# Editing a nanobody against Longitudinals lacking protein-like

The target is Longitudinals lacking protein-like from *Drosophila melanogaster*.

Target sequence: MMSSDQQFFLKWNDFQTNMVTSFRHLRDEKSFTDVTLACEGQTCKAHKMVLSACSPYFKALLEENPSKHPIIILKDVSYIHLQAILEFMYAGEVNVSQEQLPAFLKTADRLKVKGLAETPSSIKREG

Starting nanobody, numbered sequentially along the chain: EVKLVESGGGLVQPGGSLRLSCAASGRIPIVYLMGWYRQTPGKQRDLVAGISYGGSTNYGDSVKGRFTISRDNTKNTVYLQMNSLKPEDTAVYYCAANVLLLEERRSGEYWGQGTQVTVSS

Structure prediction before any mutation:
Amino acid sequence: MMSSDQQFFLKWNDFQTNMVTSFRHLRDEKSFTDVTLACEGQTCKAHKMVLSACSPYFKALLEENPSKHPIIILKDVSYIHLQAILEFMYAGEVNVSQEQLPAFLKTADRLKVKGLAETPSSIKREG
Amino acid sequence: EVKLVESGGGLVQPGGSLRLSCAASGRIPIVYLMGWYRQTPGKQRDLVAGISYGGSTNYGDSVKGRFTISRDNTKNTVYLQMNSLKPEDTAVYYCAANVLLLEERRSGEYWGQGTQVTVSS
């Protein structure tokens, strides 16, 4: 009646939400962080994988400079905008005040942040 | 309410040119991404060209060197200059924009209804 070769489709509906929450938590705990970003005399730690996935700019820098824990100094980037960009990369969303929006978007453009400065290459059809 | 209206499509011979435009209307303080996608029946929408708030552009491989995207931030309008058109460029061209919505204080993504471009002799 039932074949041993039959396959079942198993799906974790909240998988993407879990991964977002987990990576944010790892960043906040500084667990497995492997890159330091510096601007305006302040630093923060992040994950090369997240930066590279969300920014072709960071991907190129990190591939060209393969050290265990590089320090990337960002000229002409304000620390408040860097923090907002990191939140966007990890969570896919961020709150930015109306006053800061033009400068924030210019910084996102310099860093080629996906979803803010770069359009996706294709969009899947439903069906 | 935000609307995107495309114009400039039509029938053109191979080697010809067309210029598409897309205007975003509504209460929009910033349109931070604009672009053009195209779709043929039975296929997904593929990026043709995109332009950021800061003016950075990216193009689909098949149109690079032939198409040029530009924008006028004062009119929230994006343009696509299409030169050296080929039969393979025949598609419905959709304008897309990512905007900031003033009253909702959040981002939104909007699409036009599409404009047909046909390249045939």

All structures here are computer models, and every effect on binding is predicted from them rather than measured.

## Hydrophobic contacts of CDR1 and CDR2

The first variant carries Tyr32→Leu in the binder's CDR1 loop, where the tyrosine rests against target Leu105 and Leu116. The edit leaves the predicted hold looser than that of the reference, the best design so far, which here is the starting nanobody. Leucine keeps target Leu105 but misses Leu116, and binder Ile30 loses its own contact with target Leu105. A few contacts form elsewhere, but the smaller side chain seems unable to span both target leucines as the ring does.

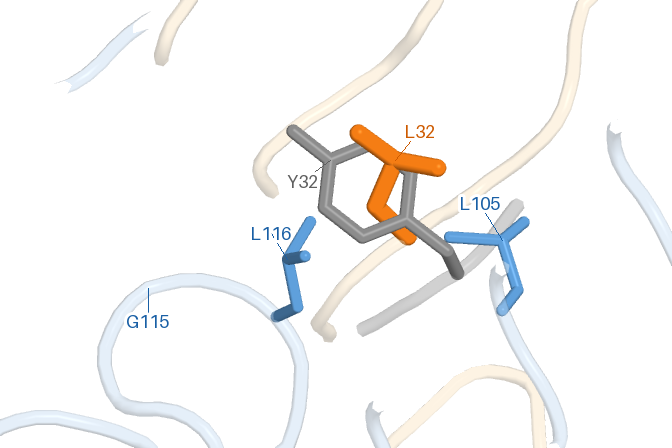
Tyr32→Leu, with the old side chain in gray, the new one in orange, and target Leu105, Gly115 and Leu116 in blue. Only one of the repeated predictions is pictured each time, with dashes for its possible hydrogen bonds; some don't hold up in repeat predictions, and the text doesn't count them.

Leu33→Ala changes the next CDR1 residue, which lies along target Leu116, Ala117 and Glu118. The call is that predicted binding is sharply down. The variant cannot be placed reliably on the target, so its contacts are unknown. Alanine's single methyl group probably covers too little of this target loop.

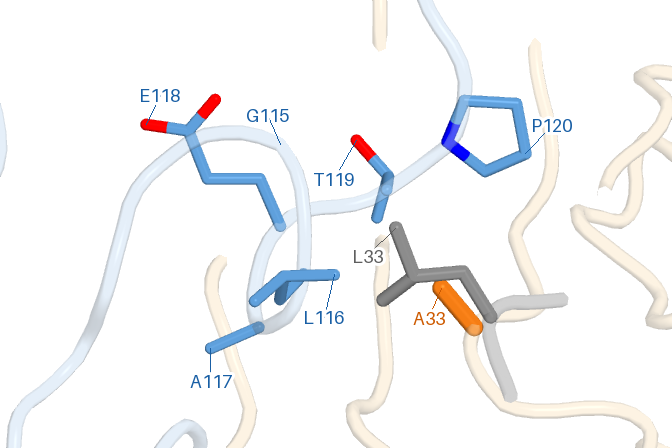
Leu33→Ala beside the target stretch from Gly115 to Pro120.

Tyr53→Glu replaces a CDR2 ring that leans on Leu105 in a target helix. Upon this edit, the complex is expected to form less readily. No dependable arrangement of the two chains emerges. A plausible cause is that glutamate puts a charge, which prefers water, against a nonpolar leucine.

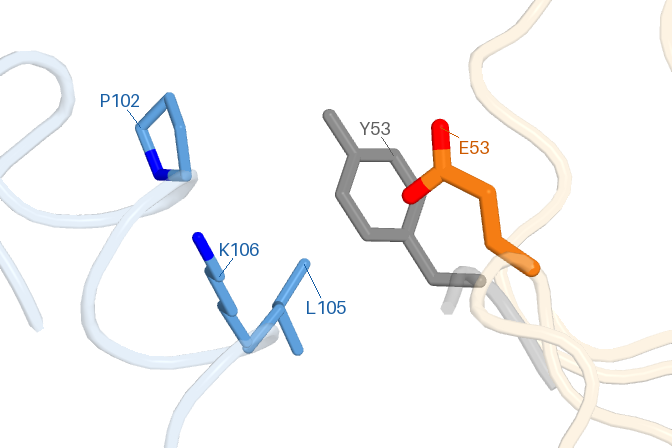
Tyr53→Glu with target Pro102, Leu105 and Lys106.

## Around the target's Glu118 and Thr119

Met34→Trp + Asn58→Ser alters a CDR1 methionine with no lasting target contact and a CDR2 asparagine that grazes target Glu118 and Thr119. Relative to the reference, the pair makes an about equivalent binder in the prediction. Both new residues only brush target Thr119, while binder Ile30 loses target Leu105 and binder Leu33 loses target Leu116. Neither new side chain appears to add much, though their effects cannot be separated.

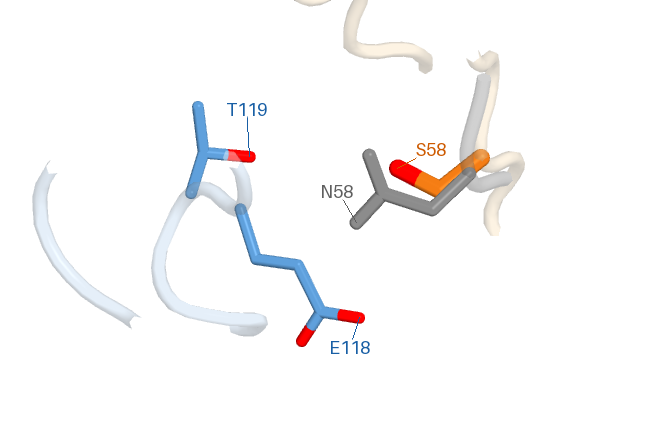
Asn58→Ser with target Glu118 and Thr119.

Asn58→Arg, alone, lengthens the side chain that skims target Glu118 and Thr119. Under this edit, computed binding is essentially unaffected. Arginine forms salt bridges with target Glu118 and Glu126 and lies against Thr119, and binder Tyr37 gains hydrogen bonds to target Thr119 and Ser121. The added contacts bring no clear benefit, perhaps because pairing charges costs both hydration and side-chain freedom.

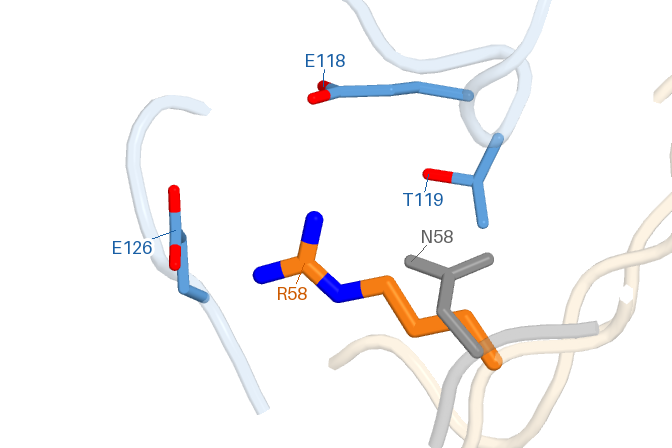
Asn58→Arg with target Glu118, Thr119 and Glu126.

## The two loop tyrosines and CDR3

Tyr32→Phe + Tyr53→Val edits both binder rings that meet target Leu105, the first of which also reaches Leu116. The pair leaves the modelled hold about as it was. The nanobody shifts on the target: Phe32 keeps only target Leu116, Val53 finds no stable partner, and binder Ile30 and Leu100 lose their helix contacts. New contacts with target Gly115, Thr119 and Pro120 may compensate, so this says little about either ring in the original position.

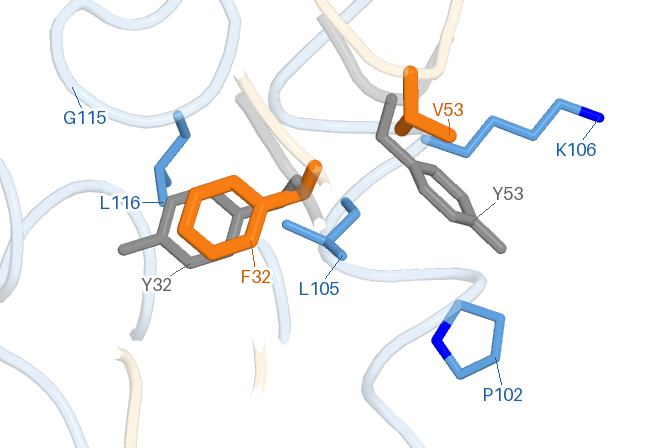
Tyr32→Phe + Tyr53→Val with target Pro102, Leu105, Lys106, Gly115 and Leu116.

Arg105→Leu changes a binder CDR3 residue that has no persistent contact with the target. Here the prediction is that binding is down, and the starting nanobody remains the reference. The variant has no trustworthy placement, and contacts do not explain the loss. Arginine may matter indirectly, through its charge or the shape of the loop.

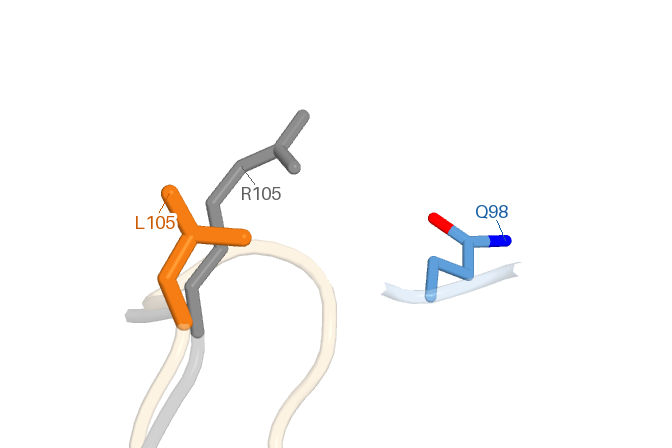
Binder Arg105→Leu with target Gln98.

## Binder loops along the target helix

Ser52→Ala removes a CDR2 hydroxyl from a residue that hydrogen-bonds to target Asp109 and sits against Ala117. Upon this edit, the complex is predicted to form slightly more readily, and the variant becomes the reference. Alanine nestles against both target residues, and the backbone of binder Gly54 now bonds to target Asp109. Binder Ile30 gains target Leu101 and binder Tyr53 gains target Pro102, although binder Leu33 loses target Glu118. The loops may settle closer to the helix, with backbone standing in for the hydroxyl.

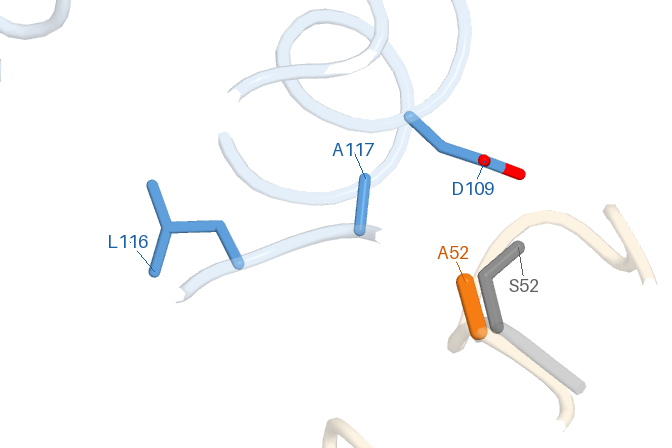
Ser52→Ala with target Asp109, Leu116 and Ala117.

Pro29→Ser replaces a CDR1 proline in marginal contact with target Gln98. Relative to the reference, it makes the nanobody a better predicted binder, and it is carried forward with Ala52. Serine has no regular target partner and no other contacts change, so the contacts offer no explanation. Lifting proline's backbone constraint may let CDR1 sit more comfortably.

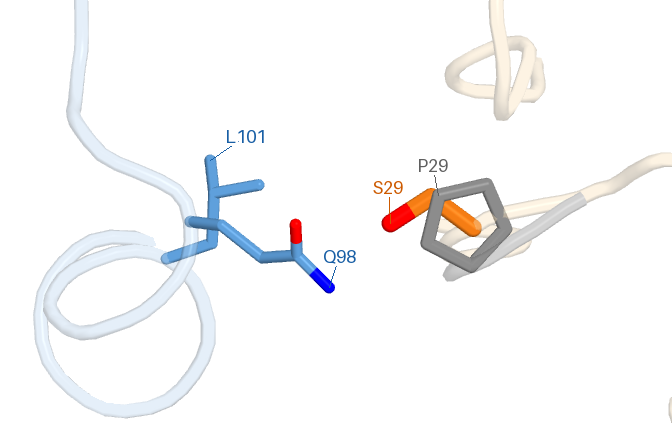
Pro29→Ser with target Gln98 and Leu101.

Tyr32→Leu + Asn58→Arg combines two earlier edits, at the ring spanning target Leu105 and Leu116 and the asparagine grazing target Glu118 and Thr119. Under the pair, predicted binding is far worse. Leu32 again reaches only target Leu105, and Arg58 now lies against target Arg125, positive beside positive. Binder Asp46 likewise approaches the negative target Glu126, and binder Ala52 and Gly54 lose target Asp109. Lost packing and charge repulsion probably both contribute.

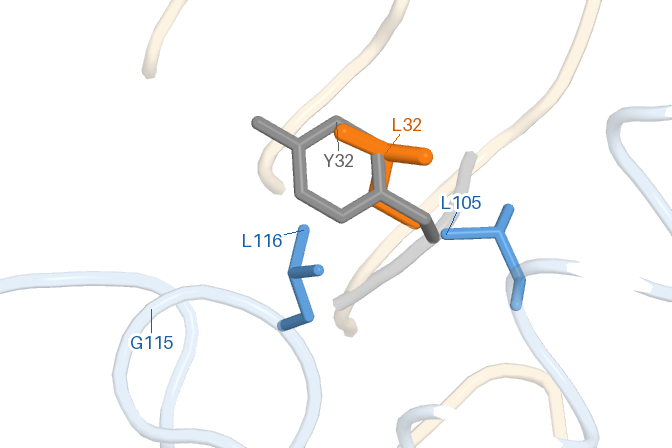
Tyr32→Leu with target Leu105, Gly115 and Leu116.

Ser29→Gln + Met34→His changes two CDR1 residues, neither in sustained contact with the target. Together they leave the computed hold slightly tighter, so the reference now carries Gln29, His34 and Ala52. Glutamine reaches target Gln98 and rests against it, while histidine still has no steady partner. The longer reach at position 29 is a plausible reason, but neither edit is tested alone.

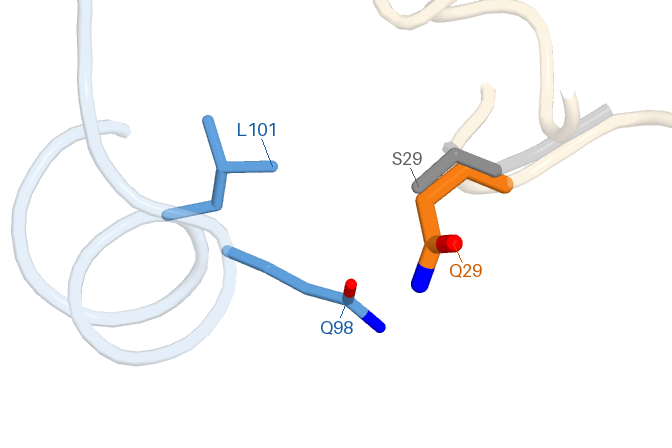
Ser29→Gln with target Gln98 and Leu101.

## CDR2 at the target's Asp109

Ser56→Asn edits a binder residue that hydrogen-bonds to target Asp109 through both backbone and side chain. The call for predicted binding is flat, and serine stays. Asparagine keeps both bonds and adds one to the aspartate's backbone, but binder Gly54 and Gly55 lose their backbone bonds to that residue. Even with new hydrogen bonds elsewhere, this looks like an exchange of one polar network for another.

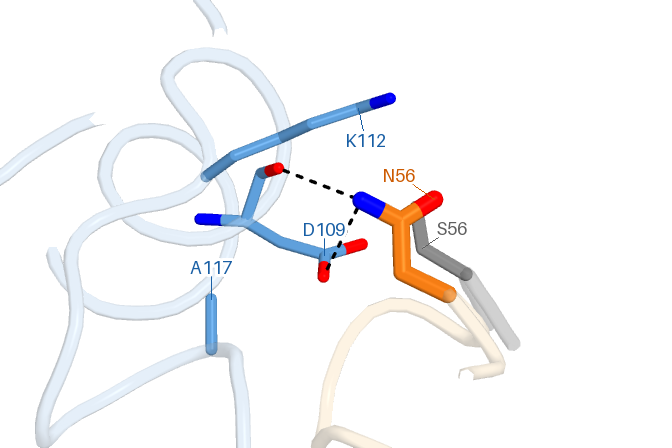
Ser56→Asn with target Asp109, Lys112 and Ala117.

Ala52→Ser restores the original residue where alanine touches target Asp109 and Ala117. Upon this reversal, the modelled complex forms about as readily, and the reference keeps alanine. The hydroxyl bond to target Asp109 returns as the bond from binder Gly54 disappears. These seem to be nearly equivalent ways to satisfy the aspartate, so alanine's earlier slight edge may depend on the surrounding sequence.

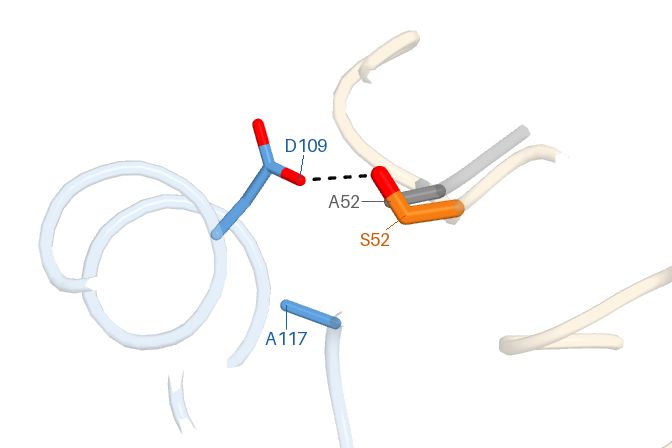
Ala52→Ser with target Asp109 and Ala117.

## Side chains across the three CDRs

Val31→Ile + Tyr32→Phe changes a CDR1 valine with no settled target contact and the tyrosine lying on target Leu105 and Leu116. Relative to the reference, the pair gives a poorer predicted binder. Phenylalanine keeps both leucines, Ile31 remains unengaged, and binder Glu109 even gains a salt bridge to target Arg125. These contacts do not account for the decline, which could stem from the missing hydroxyl, the bulkier residue 31, or both.

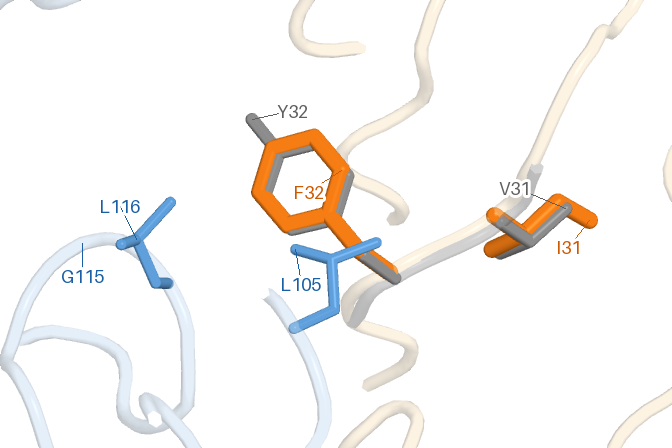
Val31→Ile + Tyr32→Phe with target Leu105, Gly115 and Leu116.

Ser56→Tyr puts a ring in place of the CDR2 serine that bonds to target Asp109. Under this edit, binding is expected to be worse. The backbone bond survives, but the side-chain bond is gone, and the ring lies against target Lys112, Ala117 and Glu118. Since serine and asparagine both bond to the aspartate and fare alike, that polar contact seems worth more than the extra packing.

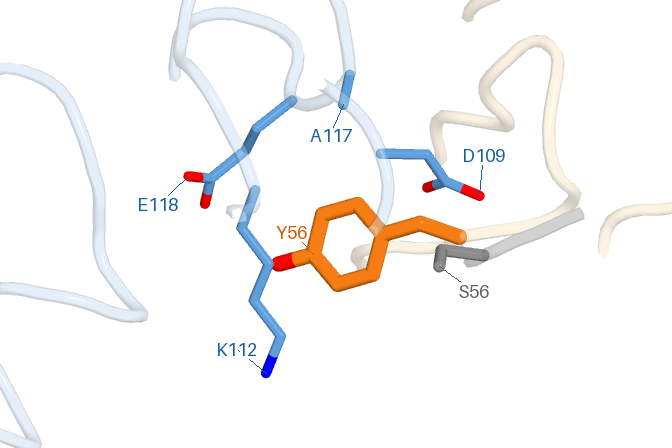
Ser56→Tyr with target Asp109, Lys112, Ala117 and Glu118.

Arg105→Gly returns to the binder's CDR3 arginine, which still has no consistent target partner. The edit leaves the predicted hold looser. Glycine has no such partner either, while binder Trp111 gains target Arg125 and binder Leu33 loses target Glu118. Direct contacts again give no clear answer, but losses with both leucine and glycine suggest an indirect role for arginine.

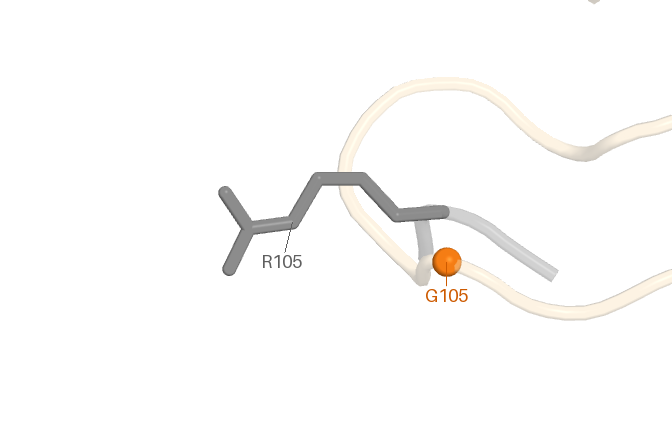
Binder Arg105→Gly, with no target residue near enough to be drawn.

Gln29→Gly + Tyr53→Leu replaces the CDR1 glutamine touching target Gln98 and the CDR2 ring covering target Pro102, Leu105 and Lys106. The call is that computed binding is far down, and neither edit is kept. Gly29 has no stable contact, Leu53 only skims target Leu105, and binder Ile30 loses target Leu101 and Leu105. Much of the packing on the helix disappears, which probably explains the drop, although each edit's share is unknown.

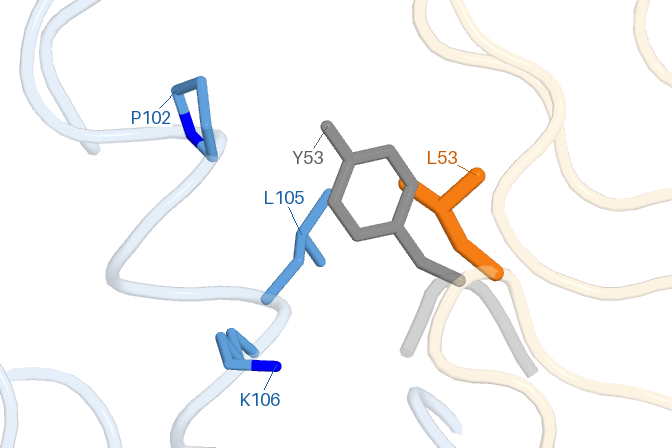
Tyr53→Leu with target Pro102, Leu105 and Lys106.

## The interface as a whole

The best design carries Pro29→Gln + Met34→His + Ser52→Ala relative to the start. It is predicted to bind far better than the starting nanobody, with moderate confidence in the modelled interface.

Final sequence: EVKLVESGGGLVQPGGSLRLSCAASGRIQIVYLHGWYRQTPGKQRDLVAGIAYGGSTNYGDSVKGRFTISRDNTKNTVYLQMNSLKPEDTAVYYCAANVLLLEERRSGEYWGQGTQVTVSS

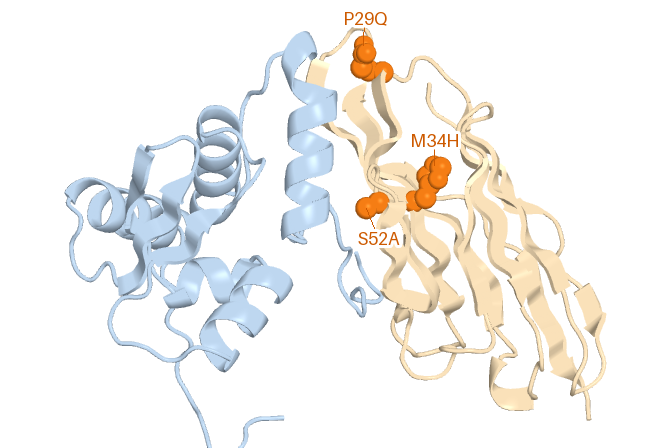
The final complex, with the target in pale blue, the binder in pale orange, and side chains that differ from the start as orange spheres.

The predictions favor broad nonpolar cover of target Leu101, Pro102, Leu105 and Leu116, supplied by binder Ile30, Tyr32, Tyr53 and Leu100, with binder Leu33 along the adjoining target loop. At target Asp109, they favor a compact CDR2: alanine or serine at 52, backbone hydrogen bonds from the loop, and a small polar side chain at 56. At binder position 29, serine is preferred to proline, and glutamine paired with His34 does slightly better still.

The modelled interface also uses framework positions that no variant tests. Binder Tyr37, Gln44, Arg45 and Leu47 hydrogen-bond to the target stretch from Pro120 to Ile123, the last two backbone to backbone, and binder Trp111 rests on target Ile123.

The predictions disfavor leucine at binder position 32, alanine at 33, glutamate at 53, tyrosine at 56, and leucine or glycine in place of Arg105. They give no clear reward for extra salt bridges from position 58, and they favor keeping like charges apart while preserving the helix packing and the hydrogen bonds to target Asp109.